Mutating a nanobody against a Mesorhizobium DUF2190 protein

The target, a DUF2190 family protein from an unclassified Mesorhizobium: MPGTIQVGGRTILPFIINQTDLLAGTAFELVAPVDGFLDAINGSVQVAVTTGGTLQVVNITTNVAGAVAAIANGAAKGTAFSAQANAQDATRPIKKGDRIQVKPTGFATAGAVNGYVTIQHGA

The starting nanobody binder, numbered sequentially: DVQLVESGGGLVQPGGSLRLSCAASGDISGIRLRGWYRQAPGKQRELVATIADDDRIFYADSVKGRFTISRDNAKNTVYLQMNSLRPEDTAVYYCNAAKDPGSDSSKQYWGQGTLVTVSS

The predicted pose of the binder on its target:
């Protein structure tokens, strides 16, 4: 149905950051499979975090950073984390093929996480 | 390619206040996140506070209500106002900055640290 507003379309991009990569700050890289906008980052702690830090979503093709989730010092396995895209993300489209990274910062000693980034379709 | 310089540490009595500064210089374009960490002797490094370029702030539970992170973009400086200081706040405080990755390695930068001692 041409002209119909499309509602609710999201693409889920899973990520895993093991302890070596979390502590080194090595980003997990994804390729956007669709056009859209950054929606959110969500996930959980898989190995208890000693020194907390942040996970930032970065579009390295466009050099635009997005959602930042913080993970507390001492976060136990199973601790959830979440962050929504900000208002600037809503105006900065993702194109199919863009390189999207989940970049850890500040973690030390121990920790591992997994989760997903969501892209909202139909801007 | 980014240099971070902390200042403002020192000796203070319990209940006192200090303000730490972290000035950034060099190739500072693309810094998305700044923060403060601390490490007491014999302890693990601890996240204290972060501020993102969209002004989203996180505080560790141990400092909420006592510490305030802020920034001055004109001076490329991030501050940590530390009030109601306790002996357990004694540590070396490190400034941290995260920059967008380029074609090279991860772009995370640390200052040299500034010592805060809370002692009567």

All structures, and all verdicts on whether a mutation helps binding, are computed rather than measured.

What does Arg56Gly + Ala98Gln do? The binder's Arg56, in CDR2, hydrogen-bonds to the backbone of target Gln84, and its Ala98, in CDR3, rests against target Thr105.

Result: The modelled interface deteriorates. Gln98 adds a hydrogen bond to target Thr105 and reaches target Lys103, but Gly56 makes no lasting contact and binder Lys99 loses its backbone bond to Lys103. The losses may outweigh the gains.

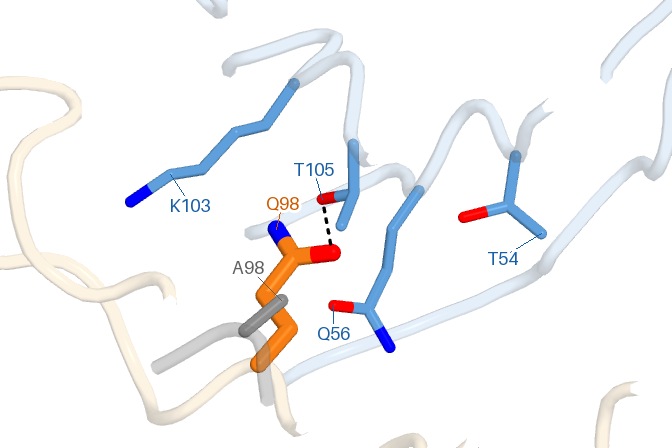
Ala98Gln near target Lys103 and Thr105, with the old side chain gray, the new one orange and target residues blue. The close-ups each come from a single predicted structure, whose polar contacts are dashed; the text follows the consensus of the predictions, so the two can differ.

How does Thr50Leu + Phe58Met fare? Both sit in CDR2, Thr50 against target Thr54 and Phe58 over target Ala70 and Ala72.

Result: The pair is computed to be highly unfavorable, with no reliable binding position. Leucine may crowd the threonine site, or flexible methionine may cover the alanines less well than a flat ring.

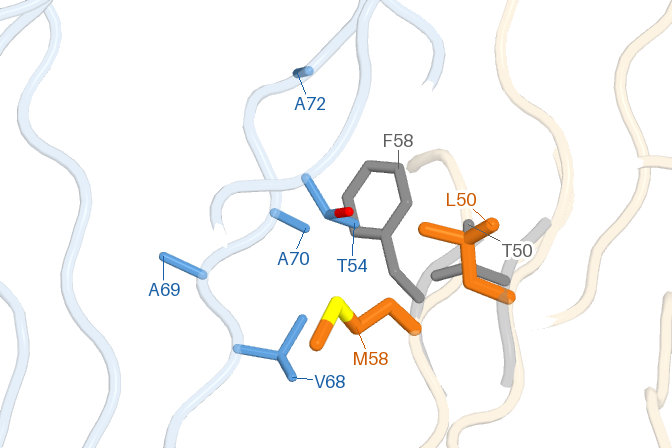
Thr50Leu + Phe58Met near target Thr54, Ala70 and Ala72.

What about Arg56Tyr + Lys107Asp? Arg56 bonds to target Gln84, while Lys107 in CDR3 only grazes target Lys103.

Result: This mutant is far inferior by the score. Tyr56 lies against target Ala67, Val68 and Asn86, and Asp107 forms a salt bridge with target Lys103. Binder Asp54 trades its hydrogen bond to target Asn86 for a salt bridge with target Arg92. These plausible contacts do not explain the drop.

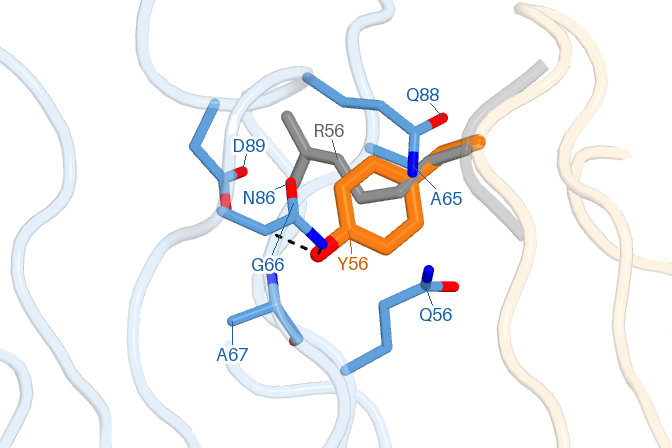
Arg56Tyr near target Ala67 and Asn86.

What follows from Arg32His + Arg56Leu? Arg32, in CDR1, bonds to the backbone of target Asn63 and touches target Ala65; Arg56 bonds to target Gln84.

Result: The predicted effect is strongly negative. His32 hydrogen-bonds to target Gln56 instead, and Leu56 meets target Val68. Neither shorter side chain keeps its arginine's backbone bond, which may contribute.

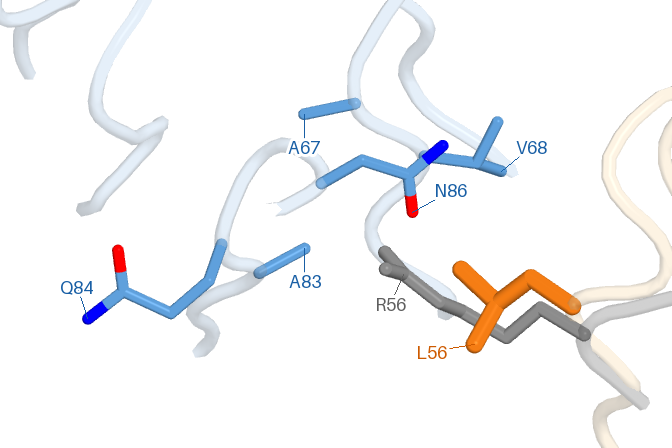
Arg56Leu near target Val68 and Gln84.

How does Lys99Trp + Pro101Asn change things? In CDR3, the backbone of Lys99 bonds to target Lys103, and Pro101 leans on target Ile60.

Result: The modelled interface improves, and this becomes the best design so far. Trp99 has no persistent target contact, and Asn101 just brushes target Asn63. However, binder Asp100 now lies against target Lys103, and Arg32 gains a hydrogen bond to Asn63. The benefit may be indirect, perhaps from a loop that settles differently without proline.

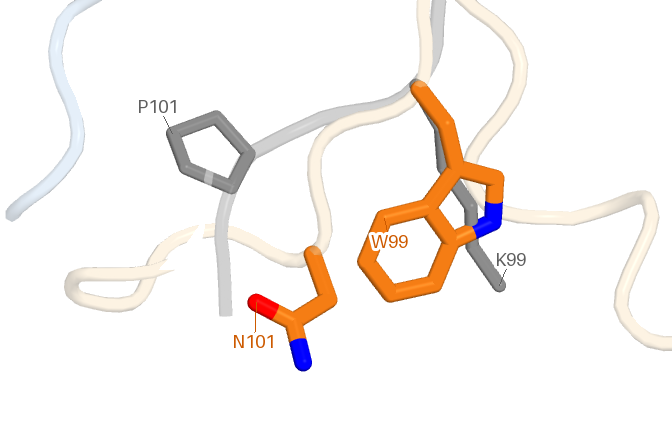
Lys99Trp + Pro101Asn, with no target residue close enough to draw.

With that pair carried forward, what does Arg56Ser + Ala98Val do? Arg56 still bonds to target Gln84, and Ala98 touches target Thr105.

Result: It is predicted to destabilize the complex greatly, leaving the binder's placement uncertain. Serine probably cannot reach as far as arginine, and branched valine may fit poorly against Thr105.

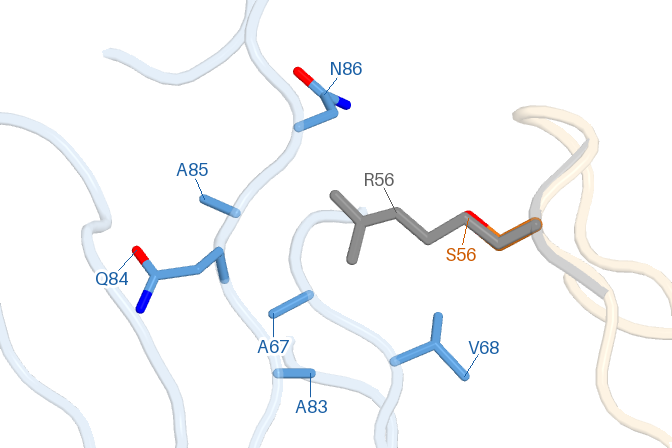
Arg56Ser near target Val68, Gln84 and Asn86.

What happens with Asn96Arg + Ala98Gly? Both CDR3 residues face target Thr105, Asn96 only marginally and Ala98 snugly.

Result: The predicted effect is sharply negative, and no dependable complex emerges. Glycine removes a methyl group and can loosen the backbone, while arginine adds bulk and charge. Either could be responsible.

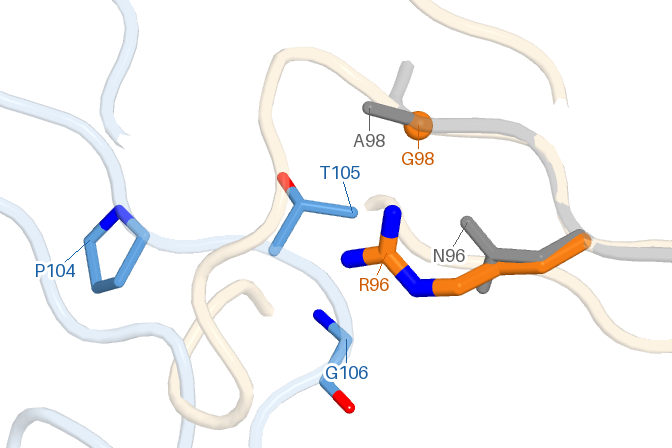
Asn96Arg + Ala98Gly near target Pro104, Thr105 and Gly106.

How does Arg32Ile + Gln108Leu compare? Arg32 hydrogen-bonds to target Asn63. Gln108, in CDR3, lies on target Thr105 and bonds to the backbone of target Gly106.

Result: It is far inferior by the score, with no trustworthy docked structure. Neither hydrocarbon side chain can hydrogen-bond, so lost polar anchoring at one site or both is a possible cause.

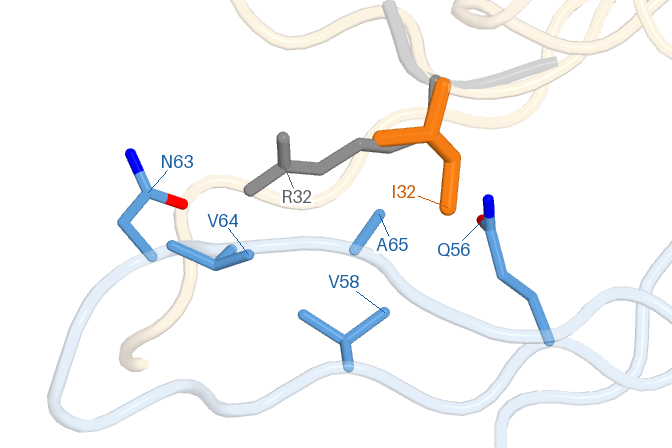
Arg32Ile near target Gln56, Asn63 and Ala65.

What does Phe58Gly + Gly102Ala bring? Phe58 covers target Ala70, and Gly102 in CDR3 skims target Ile60 and Asn63.

Result: The modelled interface deteriorates severely, and the binder finds no convincing position. Removing the ring probably uncovers a nonpolar patch, though alanine might also restrict a turn that needs glycine.

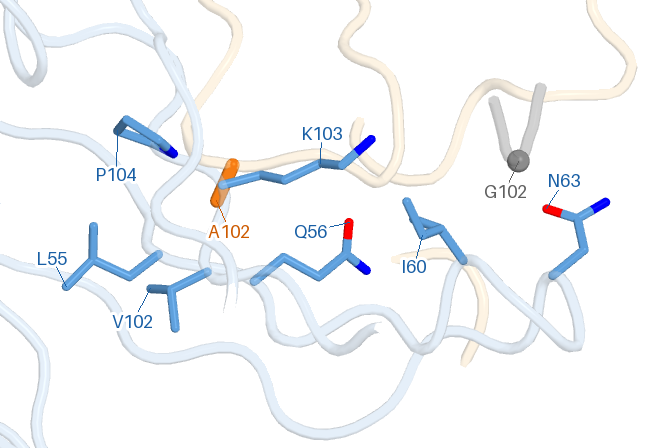
Gly102Ala near target Ile60, Asn63 and Lys103.

What is the effect of Ser105Phe + Gln108Phe? Ser105 in CDR3 hardly reaches target Lys103, whereas Gln108 engages target Thr105 and the Gly106 backbone.

Result: The pair is computed to be very unfavorable, and the binding geometry is unresolved. Like leucine, phenylalanine at 108 cannot make glutamine's hydrogen bond, although the ring at 105 could also interfere.

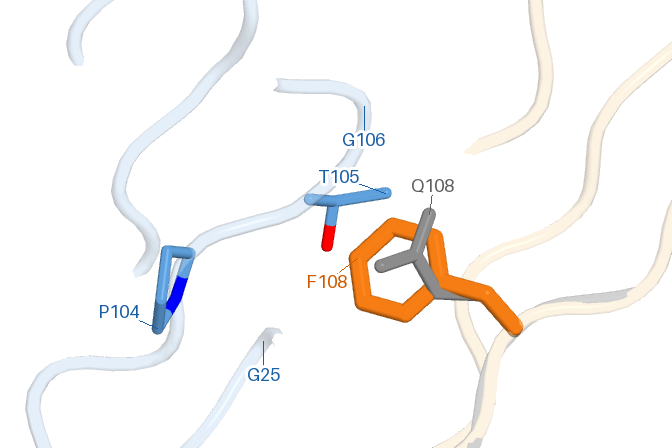
Gln108Phe near target Thr105 and Gly106.

Where does Arg56Tyr + Asp100Thr lead? Arg56 bonds to target Gln84, and Asp100 in CDR3 has a salt bridge with target Lys103.

Result: Predicted binding is about unchanged, and the mutant is not adopted. Tyr56 touches target Val68 and bonds to the backbone of target Ala70, while Thr100 meets target Val58. These contacts may offset those lost, so neither Arg56 nor the salt bridge appears indispensable.

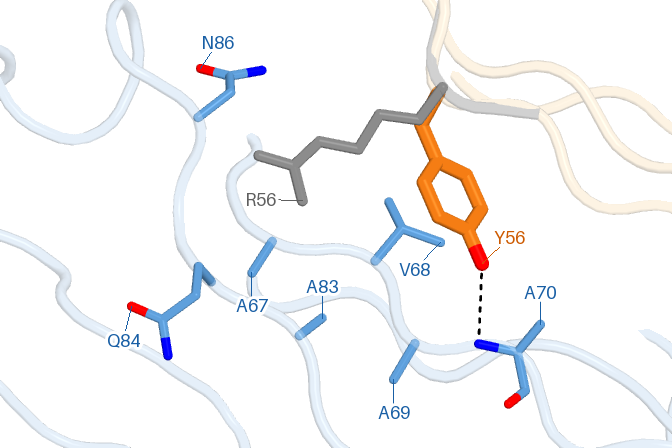
Arg56Tyr near target Val68, Ala70 and Gln84.

How does Arg32Leu + Leu33Thr perform? In CDR1, Arg32 bonds to target Asn63, and Leu33 sits against target Thr54 and Val68.

Result: It is predicted to stabilize the complex and becomes the best design so far. Leu32 rests on target Gln56, to which Thr33 hydrogen-bonds through both backbone and side chain. Binder Asp53 also bonds to Gln56, and binder Ala52 now touches Val68. A smaller, polar residue at 33 plausibly lets the loops gather around the glutamine's amide, though the credit belongs to the pair. Arg32 proves replaceable, which casts more suspicion on Gln108Leu in the earlier mutant.

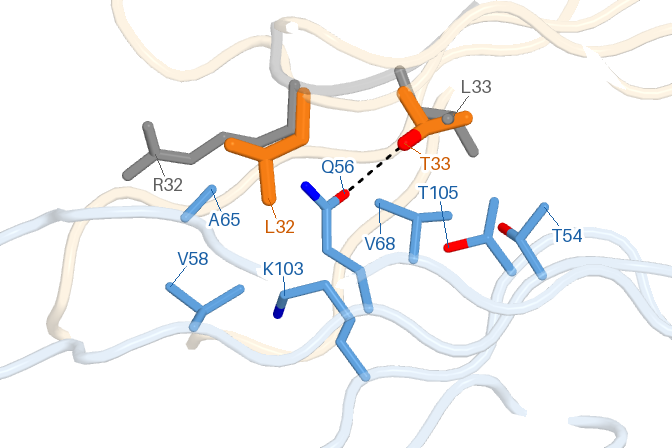
Arg32Leu + Leu33Thr near target Thr54, Gln56 and Val68.

On this new background, what does Thr33Glu + Ser105Asp do? Thr33 bonds to target Gln56, and Ser105 is in faint contact with target Lys103.

Result: The predicted effect is heavily negative, with no credible binding arrangement. Glutamate may be too long for threonine's place, but the charge added at 105 cannot be excluded.

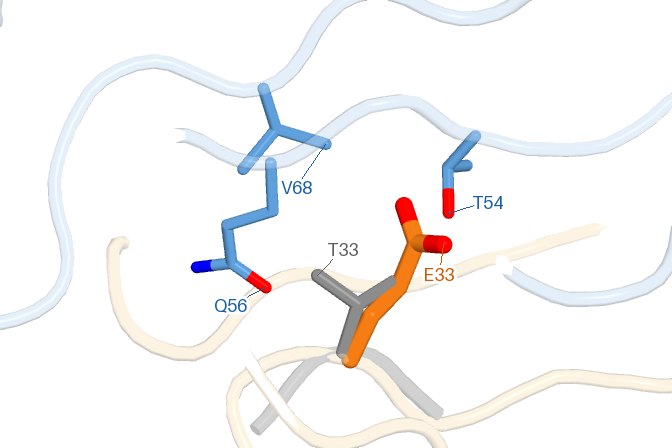
Thr33Glu near target Thr54, Gln56 and Val68.

What comes of Asp53Gly + Phe58Tyr? In CDR2, Asp53 bonds to target Gln56, and Phe58 covers target Ala70 and Ala72.

Result: The mutant is roughly level by the score and is set aside. Gly53 loses touch with the target, while Tyr58 stays on Ala70. The Asp53 bond seems optional, and keeping a ring may explain why this mutant holds up where those with methionine or glycine at 58 do not.

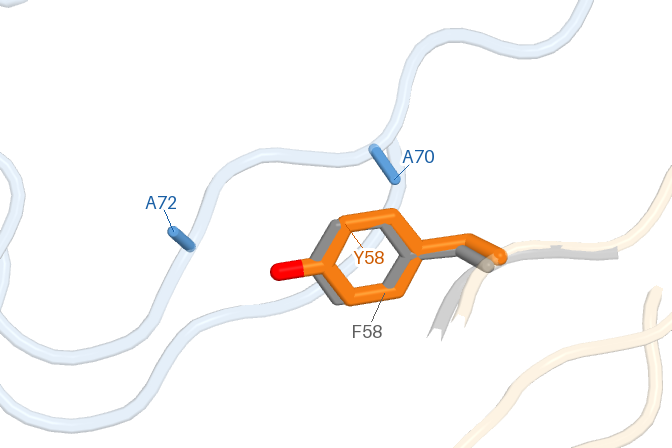
Phe58Tyr near target Ala70 and Ala72.

How does Thr33Ser + Ser106Val turn out? Thr33 bonds to target Gln56. Ser106, in CDR3, touches target Thr26 and bonds to the backbone of target Ala27.

Result: It is predicted to destabilize the complex markedly, and the binder cannot be placed with assurance. Valine lacks the hydroxyl for the Ala27 bond. Serine at 33 keeps a hydroxyl but loses a methyl group that may help position it.

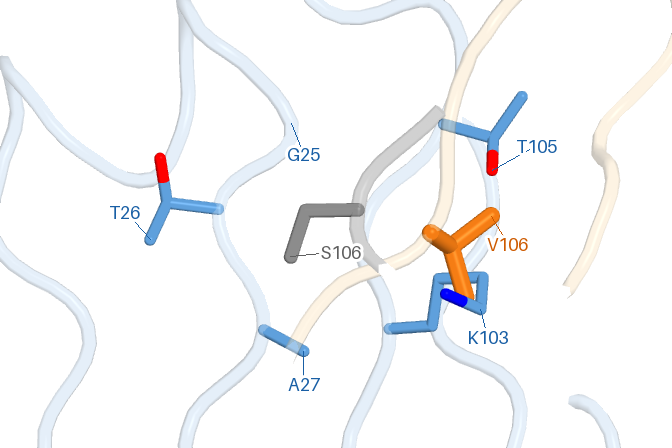
Ser106Val near target Gly25, Thr26 and Ala27.

What does Ala52Asp + Asp100Asn change? Ala52 in CDR2 touches target Val68, and Asp100 pairs with target Lys103.

Result: The predicted effect is about neutral, so the best design so far stands. Asp52 stays against Val68, but Asn100 gives up the salt bridge, and binder Leu32 and Asp53 lose contacts with target Gln56. Binder Asp54 gains a salt bridge with target Arg92, though near the like-charged target Asp89. Gains and losses may cancel.

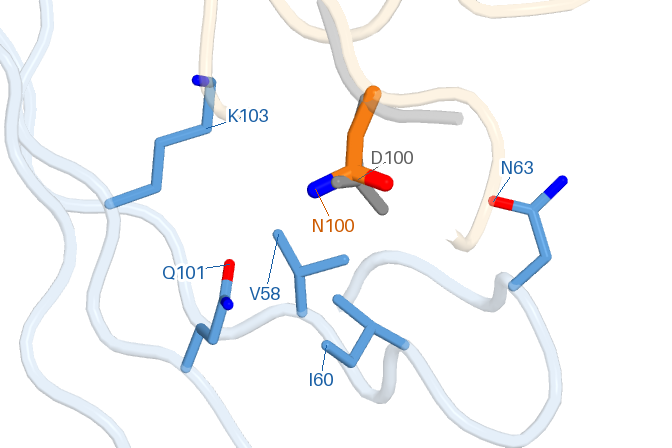
Asp100Asn near target Ile60, Gln101 and Lys103.

The best design overall carries Arg32Leu + Leu33Thr + Lys99Trp + Pro101Asn and is far superior to the start by the score, with a confidently modelled interface: DVQLVESGGGLVQPGGSLRLSCAASGDISGILTRGWYRQAPGKQRELVATIADDDRIFYADSVKGRFTISRDNAKNTVYLQMNSLRPEDTAVYYCNAAWDNGSDSSKQYWGQGTLVTVSS

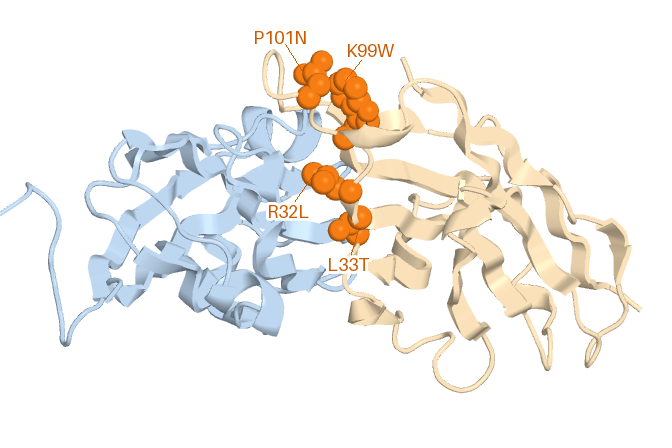
The final complex, with the target pale blue, the binder pale orange and side chains that differ from the start as orange spheres.

The predictions favor a binder that meets target Gln56 with a small hydrogen-bonding residue at 33 and nonpolar packing at 32, as threonine and leucine do, alongside Trp99 and Asn101 in CDR3. They also favor an aromatic ring at 58 over target Ala70, alanine at 98 against target Thr105, and polar side chains that reach the target's backbone: Gln108 to Gly106, Ser106 to Ala27 and, less strictly, Arg56 to Gln84. The binder's framework residues Tyr37, Gln44, Arg45, Leu47 and Trp110 also carry the interface, around target Thr50 to Gly53, Gly106 and Thr109, but are untested.

The predictions argue against nonpolar replacements at binder positions 106 and 108, losing the ring at 58, resizing 33 or 98, and counting on a salt bridge to target Lys103 for a gain. Because every mutation comes with a partner, each single-position preference remains an inference.